Student: The target is a DUF1488 domain-containing protein from Hyphomicrobiales: MSLNFPNQSRSYNASHDCVCFWGHESQFEVAFQIGSDALKRLNSTVPDDEEALLRVFDGNRVQIQKVAARAHAQKPDGFHRLSATDFG

The starting binder is an antibody Fv: VH: EVQLVQSGAEVKKPGSSVKVSCKASGGNFRYFMVSWVRQAPGQGLEWMGGIILAEDFINYAQKFQGRVTITADESTSTAYMELSSLRSEDTAVYYCARSPARELFMLDSWGQGTLVTVSS VL: NFMLTQPHSVSESPGKTVTISCTRSSGSITDTYVYWYQQRPGSAPTTVIYRNDKRASGVPDRFSGSIDSSSNSASLTISGLKTEDEADYYCQSFDVSTFSHVFGGGTKLTVL

Co-folded model of the target and the binder:
Amino acid sequence: MSLNFPNQSRSYNASHDCVCFWGHESQFEVAFQIGSDALKRLNSTVPDDEEALLRVFDGNRVQIQKVAARAHAQKPDGFHRLSATDFG
Amino acid sequence: EVQLVQSGAEVKKPGSSVKVSCKASGGNFRYFMVSWVRQAPGQGLEWMGGIILAEDFINYAQKFQGRVTITADESTSTAYMELSSLRSEDTAVYYCARSPARELFMLDSWGQGTLVTVSS
Amino acid sequence: NFMLTQPHSVSESPGKTVTISCTRSSGSITDTYVYWYQQRPGSAPTTVIYRNDKRASGVPDRFSGSIDSSSNSASLTISGLKTEDEADYYCQSFDVSTFSHVFGGGTKLTVL
């Protein structure tokens, strides 16, 4: 219920092939990674490069944050990796 | 309260490997993050990598990528760090440290440290 | 990728106040929480401040933490200095982009 995203920070991580972002639940920070497979599910024509994947993230923040909040509600741990299967 | 107990000091030759263990008691080992942090003599703290068993997640600091391997055994609540191709500059105290599953960004419990000395 | 910069050493007399700074090189200090650890010689670090300004259990109220967004820094302030406060102090934040803990270089506090 209390998970929120207090800033717009995000970055690409090549090692894990994802865009990293984070949120807060009350006094706890929660880390998220959204895989490139999930970003391609959101925009199937996106080129597989950092700048393009970040643009897809920025353009879909509301949906990504809702999916992140759902994943966290199901298992309230401090880290979640979101994949294409999390986007229906 | 989580306690972390590490294996004893080691003396190693250059080119060899060392494997340090970190046994946890208390807490839910599967769900918290175990990090490895080293400190060379007179130097600061340097994060090496970490593992979260519940997430099948392992991450290494770029500096150690390719030389460090972090593993864990849930049945014994023990994490391991293995550093290969040792050099004299790897002489350091190696700490394990815990982040609670709900506060990943904090290191709230530390092992006693394991001195690894690399000398010919 | 960011770094945290601390002064190498600070010193002050018993009963006085010292402030140890922790400056973030890129991105905002407010992007994530800052944590502070105390390390006495021969011992593992222990937490003194978590989530910017919260004291860990058993830490005296003369220890405090703060954030200054205009200077992009965090500070650890120790008032009423005691000789037992002589230790190394490290700030730390988490870098979500690299999924790693970032430590400042450490500050040796001497109580003269």

Where do they meet?

Tutor: On target strands carrying W22, E29, A31 and F79, and on neighboring loops. HC and LC mark the binder's heavy and light chains, each numbered sequentially; unprefixed residues are the target's. All structures and binding effects here are model predictions, not experimental findings.

Student: HC F105 rests on E29 and A31, while LC T30 has no stable contact. Does HC F105N with LC T30Y raise binding?

Tutor: It doesn't; predicted binding drops sharply. No reliable pose emerges. Losing the ring's packing may be responsible, though neither mutation is tested alone.

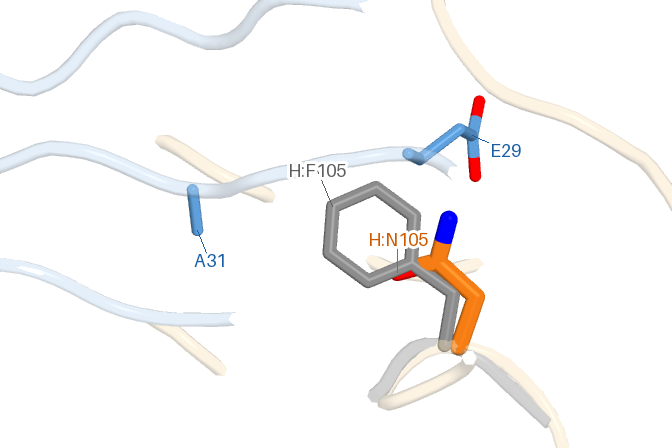
HC F105N laid onto the earlier pose near E29 and A31, with the old side chain gray, the new orange and target residues blue. In every panel, a dashed line is a polar contact in that particular model; the description keeps to bonds found in a majority of the models.

Student: LC T32 grazes W22 and E29, and LC V96 sits against C20, F21 and W22. Would LC T32Y/V96N bind differently from the running best?

Tutor: Yes, far more weakly in the prediction, with no dependable placement. Polar asparagine plausibly suits that hydrophobic patch poorly.

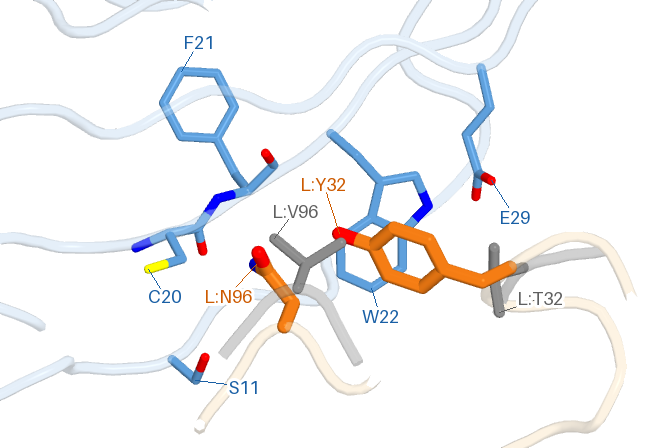
LC T32Y/V96N beside C20, F21, W22 and E29.

Student: I only have budget for improvements. HC F57 contacts H16 and F79; HC R102 brushes F28 and P76. Does HC F57Y/R102H qualify?

Tutor: It doesn't; computed binding falls steeply. Without a trustworthy pose, contacts can't explain why.

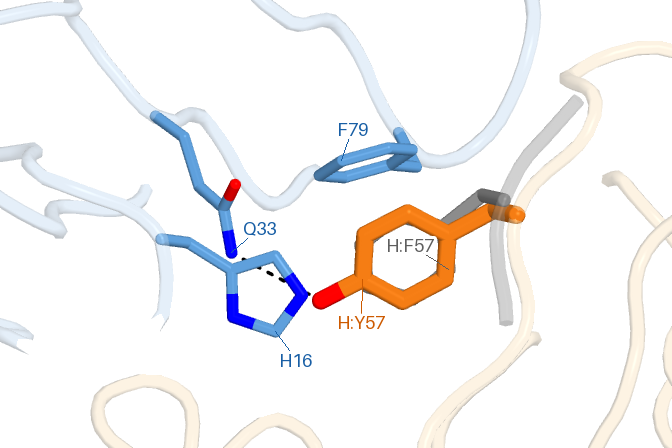
HC F57Y near H16, Q33 and F79.

Student: HC E55 lies on F79 near D77. LC Y33 touches H24, Q27 and E29, and LC S97's backbone bonds to N13. Say whether HC E55F with LC Y33E/S97H raises binding.

Tutor: It doesn't; modelled binding is much lower and the pose uncertain. One possible cause is replacing a well-packed ring with a negative charge beside E29.

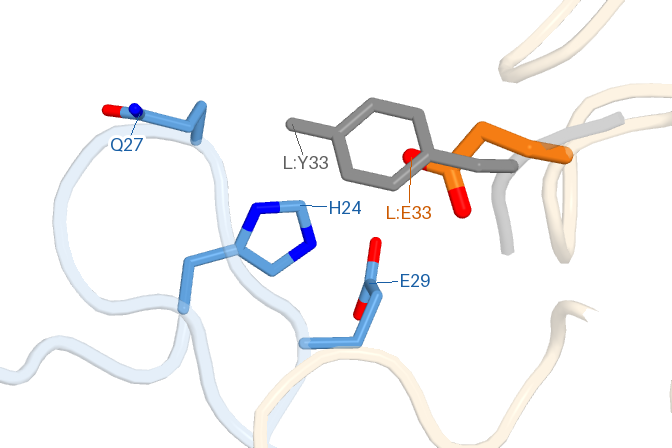
LC Y33E near H24, Q27 and E29.

Student: Would HC F105L with LC T98G change binding? It alters the ring over E29 and A31, and a threonine skimming N13.

Tutor: Yes, binding is predicted to be far weaker, with no settled pose. Leucine may not replace a flat ring, and glycine may loosen its loop.

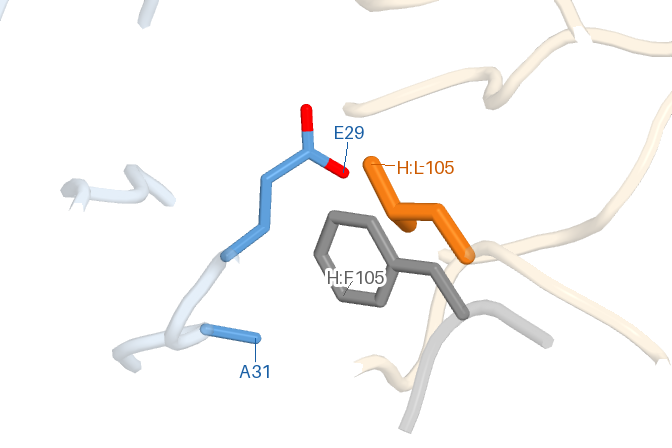
HC F105L beside E29 and A31.

Student: HC E55 sits by D77 and F79, and LC T32 hardly reaches W22 and E29. Does HC E55K with LC T32Y earn a place in my budget?

Tutor: It does; predicted binding rises greatly, making this the running best. HC K55 forms a salt bridge with D77 and hydrogen-bonds to F79's backbone. LC Y32 packs against and hydrogen-bonds to W22. Turning repulsion into attraction and covering the tryptophan probably both help. Since LC T32Y is tolerated here, LC V96N looks the likelier cause of the earlier loss.

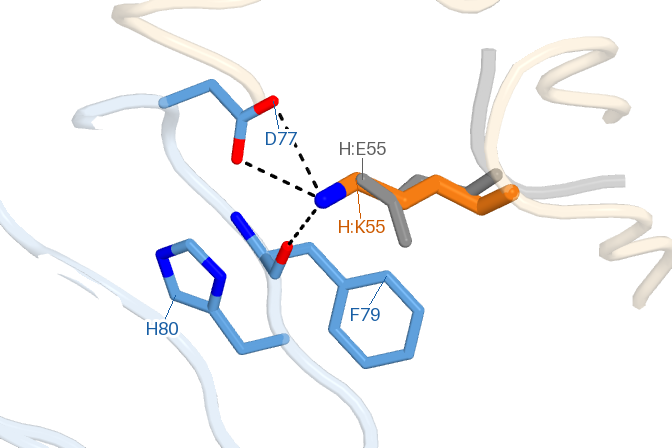
HC E55K with D77, F79 and H80.

Student: HC R102 now pairs with E25, lies on F28 and bonds to P76's backbone; HC E103 grazes F28. Does HC R102W/E103Y raise binding?

Tutor: No, it lowers computed binding greatly. Both rings pack against F28, but that apparently can't repay the lost salt bridge and hydrogen bond.

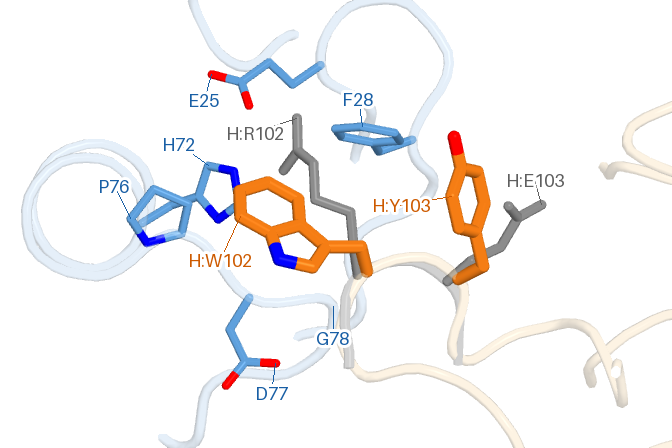
HC R102W/E103Y near E25, F28 and P76.

Student: HC I52 just reaches F79, and HC A101 bonds backbone to backbone with G78. Would HC I52F/A101K bind any differently?

Tutor: Yes, much more weakly in the model. HC F52 packs against F79, while HC K101 keeps the backbone bond and touches D77. Those contacts don't explain the drop, though HC L104 leaving F79 suggests crowding.

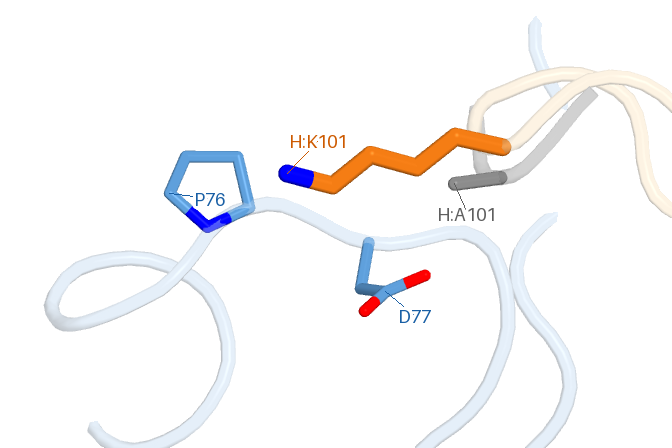
HC A101K beside P76 and D77.

Student: LC D31 bonds to N7 and leans on W22; HC F105 still covers E29 and A31. Is HC F105L with LC D31E worth funding?

Tutor: No, expected binding goes far down. HC L105 scarcely reaches E29, LC E31 bonds to S9 instead, and LC V96 loses F21 and W22. Both conservative swaps may disturb a close fit.

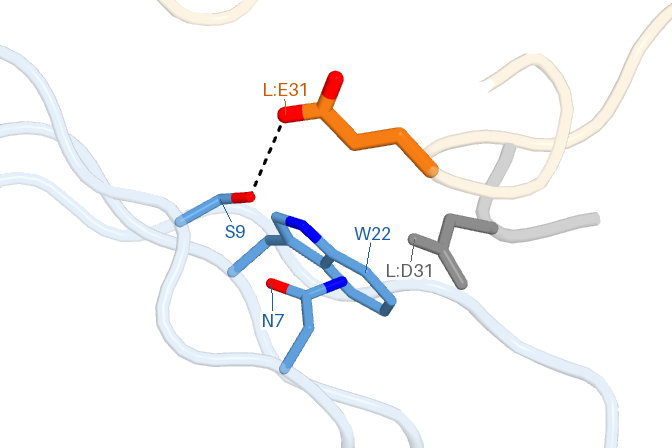
LC D31E near N7, S9 and W22.

Student: HC I58 brushes H16, LC D31 contacts N7 and W22, and LC V96 meets C20, F21 and W22. Say whether HC I58L with LC D31Y/V96I raises binding.

Tutor: It doesn't; the predicted loss is large. HC L58 stays marginal, LC Y31 trades the hydrogen bond for packing around P6 and N7, and LC I96 keeps only W22. HC R102 also loses its E25 salt bridge, so extra bulk may shift the binder.

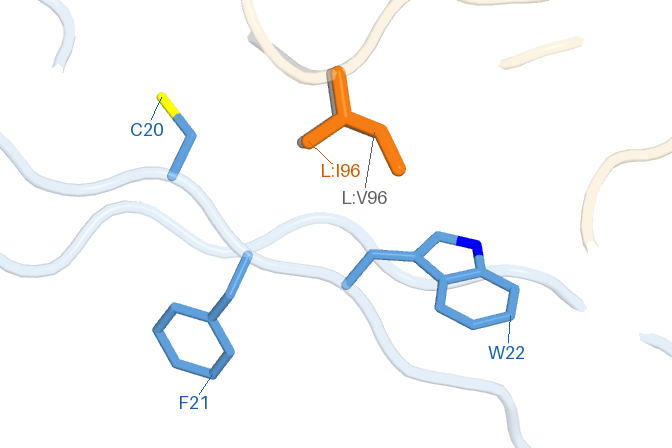
LC V96I against C20, F21 and W22.

Student: HC Y31 grazes K75, while LC Y33 packs and hydrogen-bonds at Q27 and E29. Would HC Y31D with LC Y33R bind differently from the running best?

Tutor: Yes, more strongly by prediction, and both mutations carry forward. LC R33 keeps both hydrogen bonds and the E29 packing, and nearby LC D31 and LC Y32 gain bonds to H24 and N7. HC D31 only grazes K75. Each new charge lies near an opposite one, which may help even without a salt bridge.

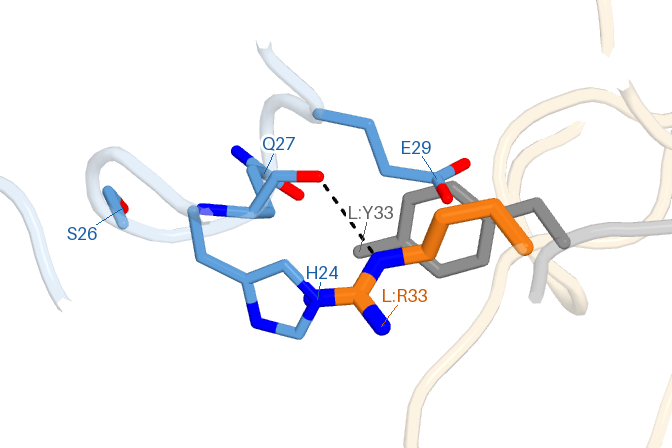
LC Y33R near H24, Q27 and E29.

Student: LC Y35 skims E29, and LC F99 rests on F79. Does LC Y35H/F99G qualify for my budget?

Tutor: It doesn't; modelled binding goes down. Neither new residue holds a steady contact, and losing the aromatic packing against F79 is the likely cost.

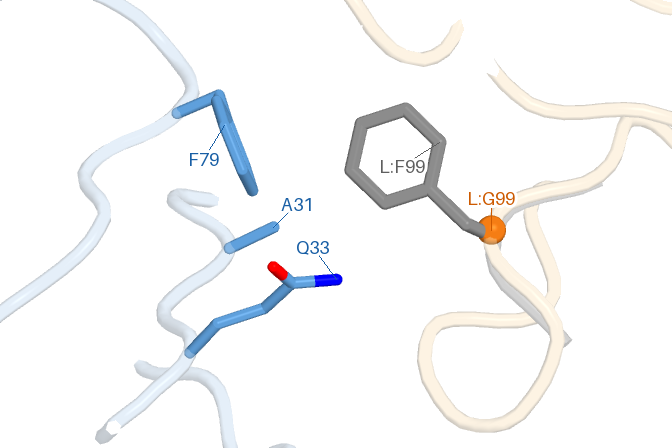
LC F99G near A31, Q33 and F79.

Student: HC F57 lies against H16 and F79; HC R102 now only brushes F28, P76 and G78. Does HC F57T/R102T raise binding?

Tutor: No, predicted binding is far lower, with no convincing pose. Threonine may be too short at either position, although the earlier, bulkier pair also fared badly.

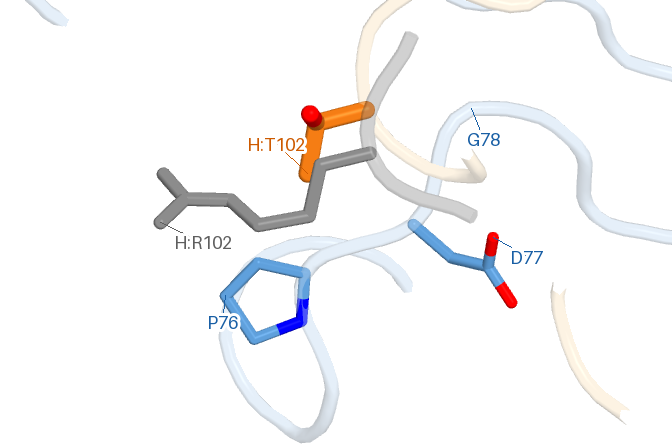
HC R102T near P76, D77 and G78.

Student: HC E103 touches F28, and HC F105 touches E29 and A31. Would HC E103V/F105Y make a difference?

Tutor: Yes, computed binding is much weaker. HC V103 still meets F28, while HC Y105 keeps E29 and bonds to A31's backbone. Accommodating that hydroxyl may shift the interface, since the LC bonds to H24 and N7 disappear.

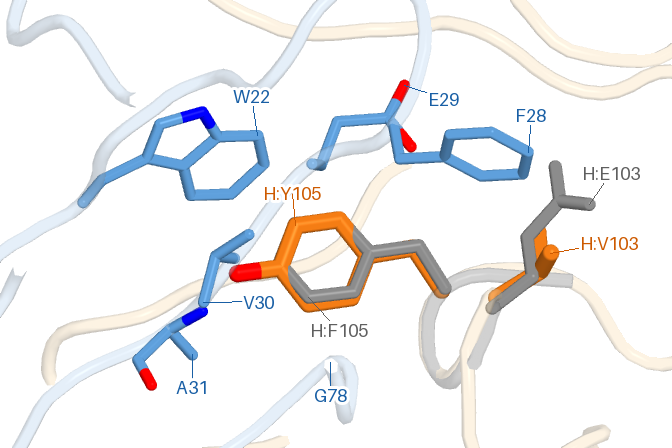
HC E103V/F105Y with F28, E29 and A31.

Student: What about HC R102Y with LC F99Y, changing the arginine near F28 and P76 and the ring on F79? Does that mutant merit the expense?

Tutor: No, expected binding falls a long way. HC Y102 packs against F28, and LC Y99 adds C20, A31, Q33 and a bond to F32's backbone. Packing is lost at D77, H16 and W22, however, so local gains may come at the cost of the wider fit.

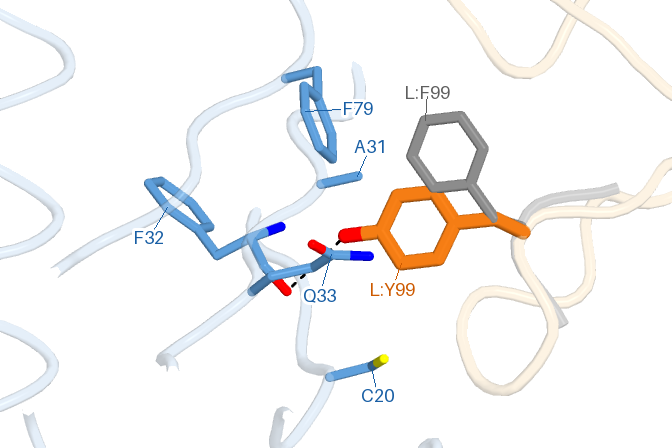
LC F99Y among C20, A31, F32, Q33 and F79.

Student: HC M33 has no stable contact, LC Y32 engages N7 and W22, and LC R33 engages Q27 and E29. Say whether HC M33A with LC Y32Q/R33Y raises binding.

Tutor: It does in the prediction, and becomes the running best. LC Q32 packs against W22 and E29, the restored LC Y33 regains packing with Q27, and HC A33 stays clear of the target. The gain could reflect that packing or an indirect effect of the smaller alanine. Evidently LC R33 isn't required.

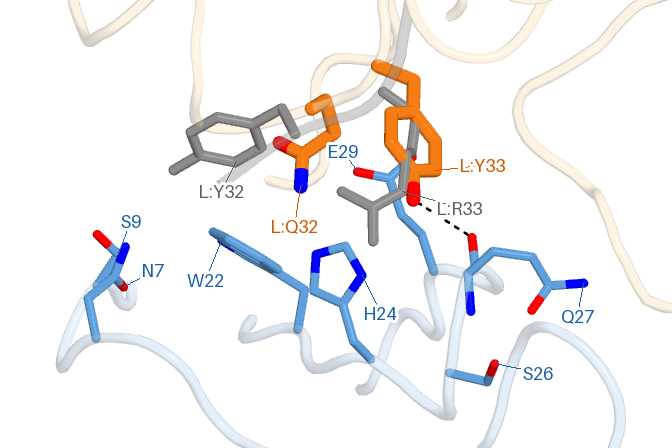
LC Y32Q/R33Y near N7, W22, Q27 and E29.

Student: LC V96 rests on W22, and LC S97's backbone bonds to N13. Would LC V96W/S97V bind any differently?

Tutor: Yes, far more weakly in the model. LC W96 touches F21 and W22, and LC V97 keeps the backbone bond, but LC Q32 loses E29 and HC R102 loses its P76 packing. Tryptophan may be too large here.

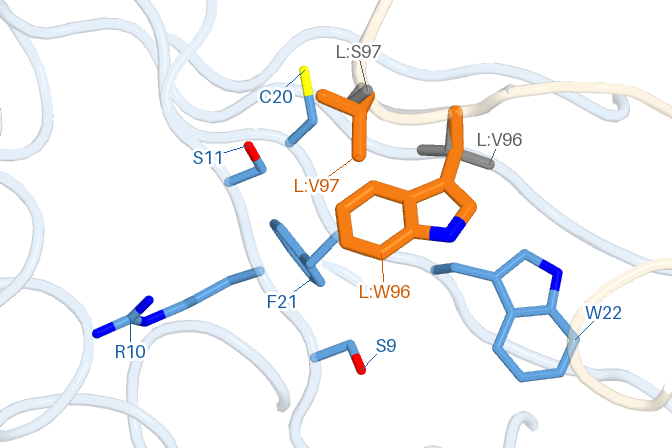
LC V96W/S97V beside C20, F21 and W22.

Student: Which design comes out best overall?

Tutor: The one carrying HC Y31D/M33A/E55K and LC T32Q, predicted to bind far better than the start: VH: EVQLVQSGAEVKKPGSSVKVSCKASGGNFRDFAVSWVRQAPGQGLEWMGGIILAKDFINYAQKFQGRVTITADESTSTAYMELSSLRSEDTAVYYCARSPARELFMLDSWGQGTLVTVSS VL: NFMLTQPHSVSESPGKTVTISCTRSSGSITDQYVYWYQQRPGSAPTTVIYRNDKRASGVPDRFSGSIDSSSNSASLTISGLKTEDEADYYCQSFDVSTFSHVFGGGTKLTVL

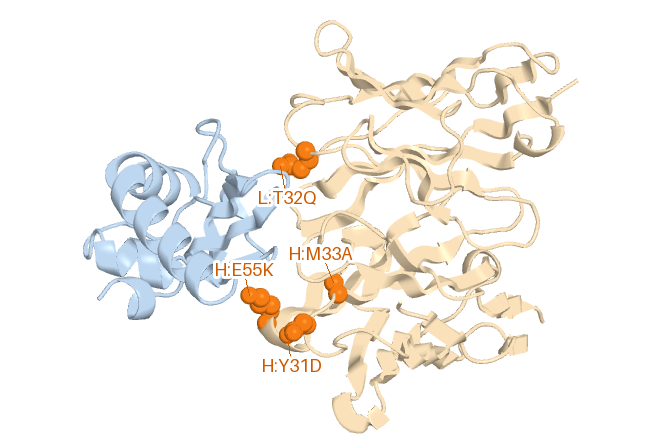
The whole final complex, with the target pale blue, the binder pale orange and side chains that differ from the start as orange spheres.

Student: So what does this target want from a binder?

Tutor: The predictions favor complementary charges: in the final model, HC K55 pairs with D77, HC D31 with K75 and HC R102 with E25. They also favor phenylalanines at HC F57 and LC F99 against F79, and at HC F105 over E29 and A31. W22 suits compact LC V96 alongside LC D31 and a glutamine or tyrosine at LC position 32. LC position 33 accepts tyrosine or arginine, and backbone hydrogen bonds hold G78, E29 and N13.

They disfavor acidic residues facing D77 or E29, replacing HC R102 or HC F105, and adding polarity or bulk at LC V96. Every mutant combines mutations, so these preferences are inferences, but bigger side chains repeatedly gain local contacts while predicted binding falls.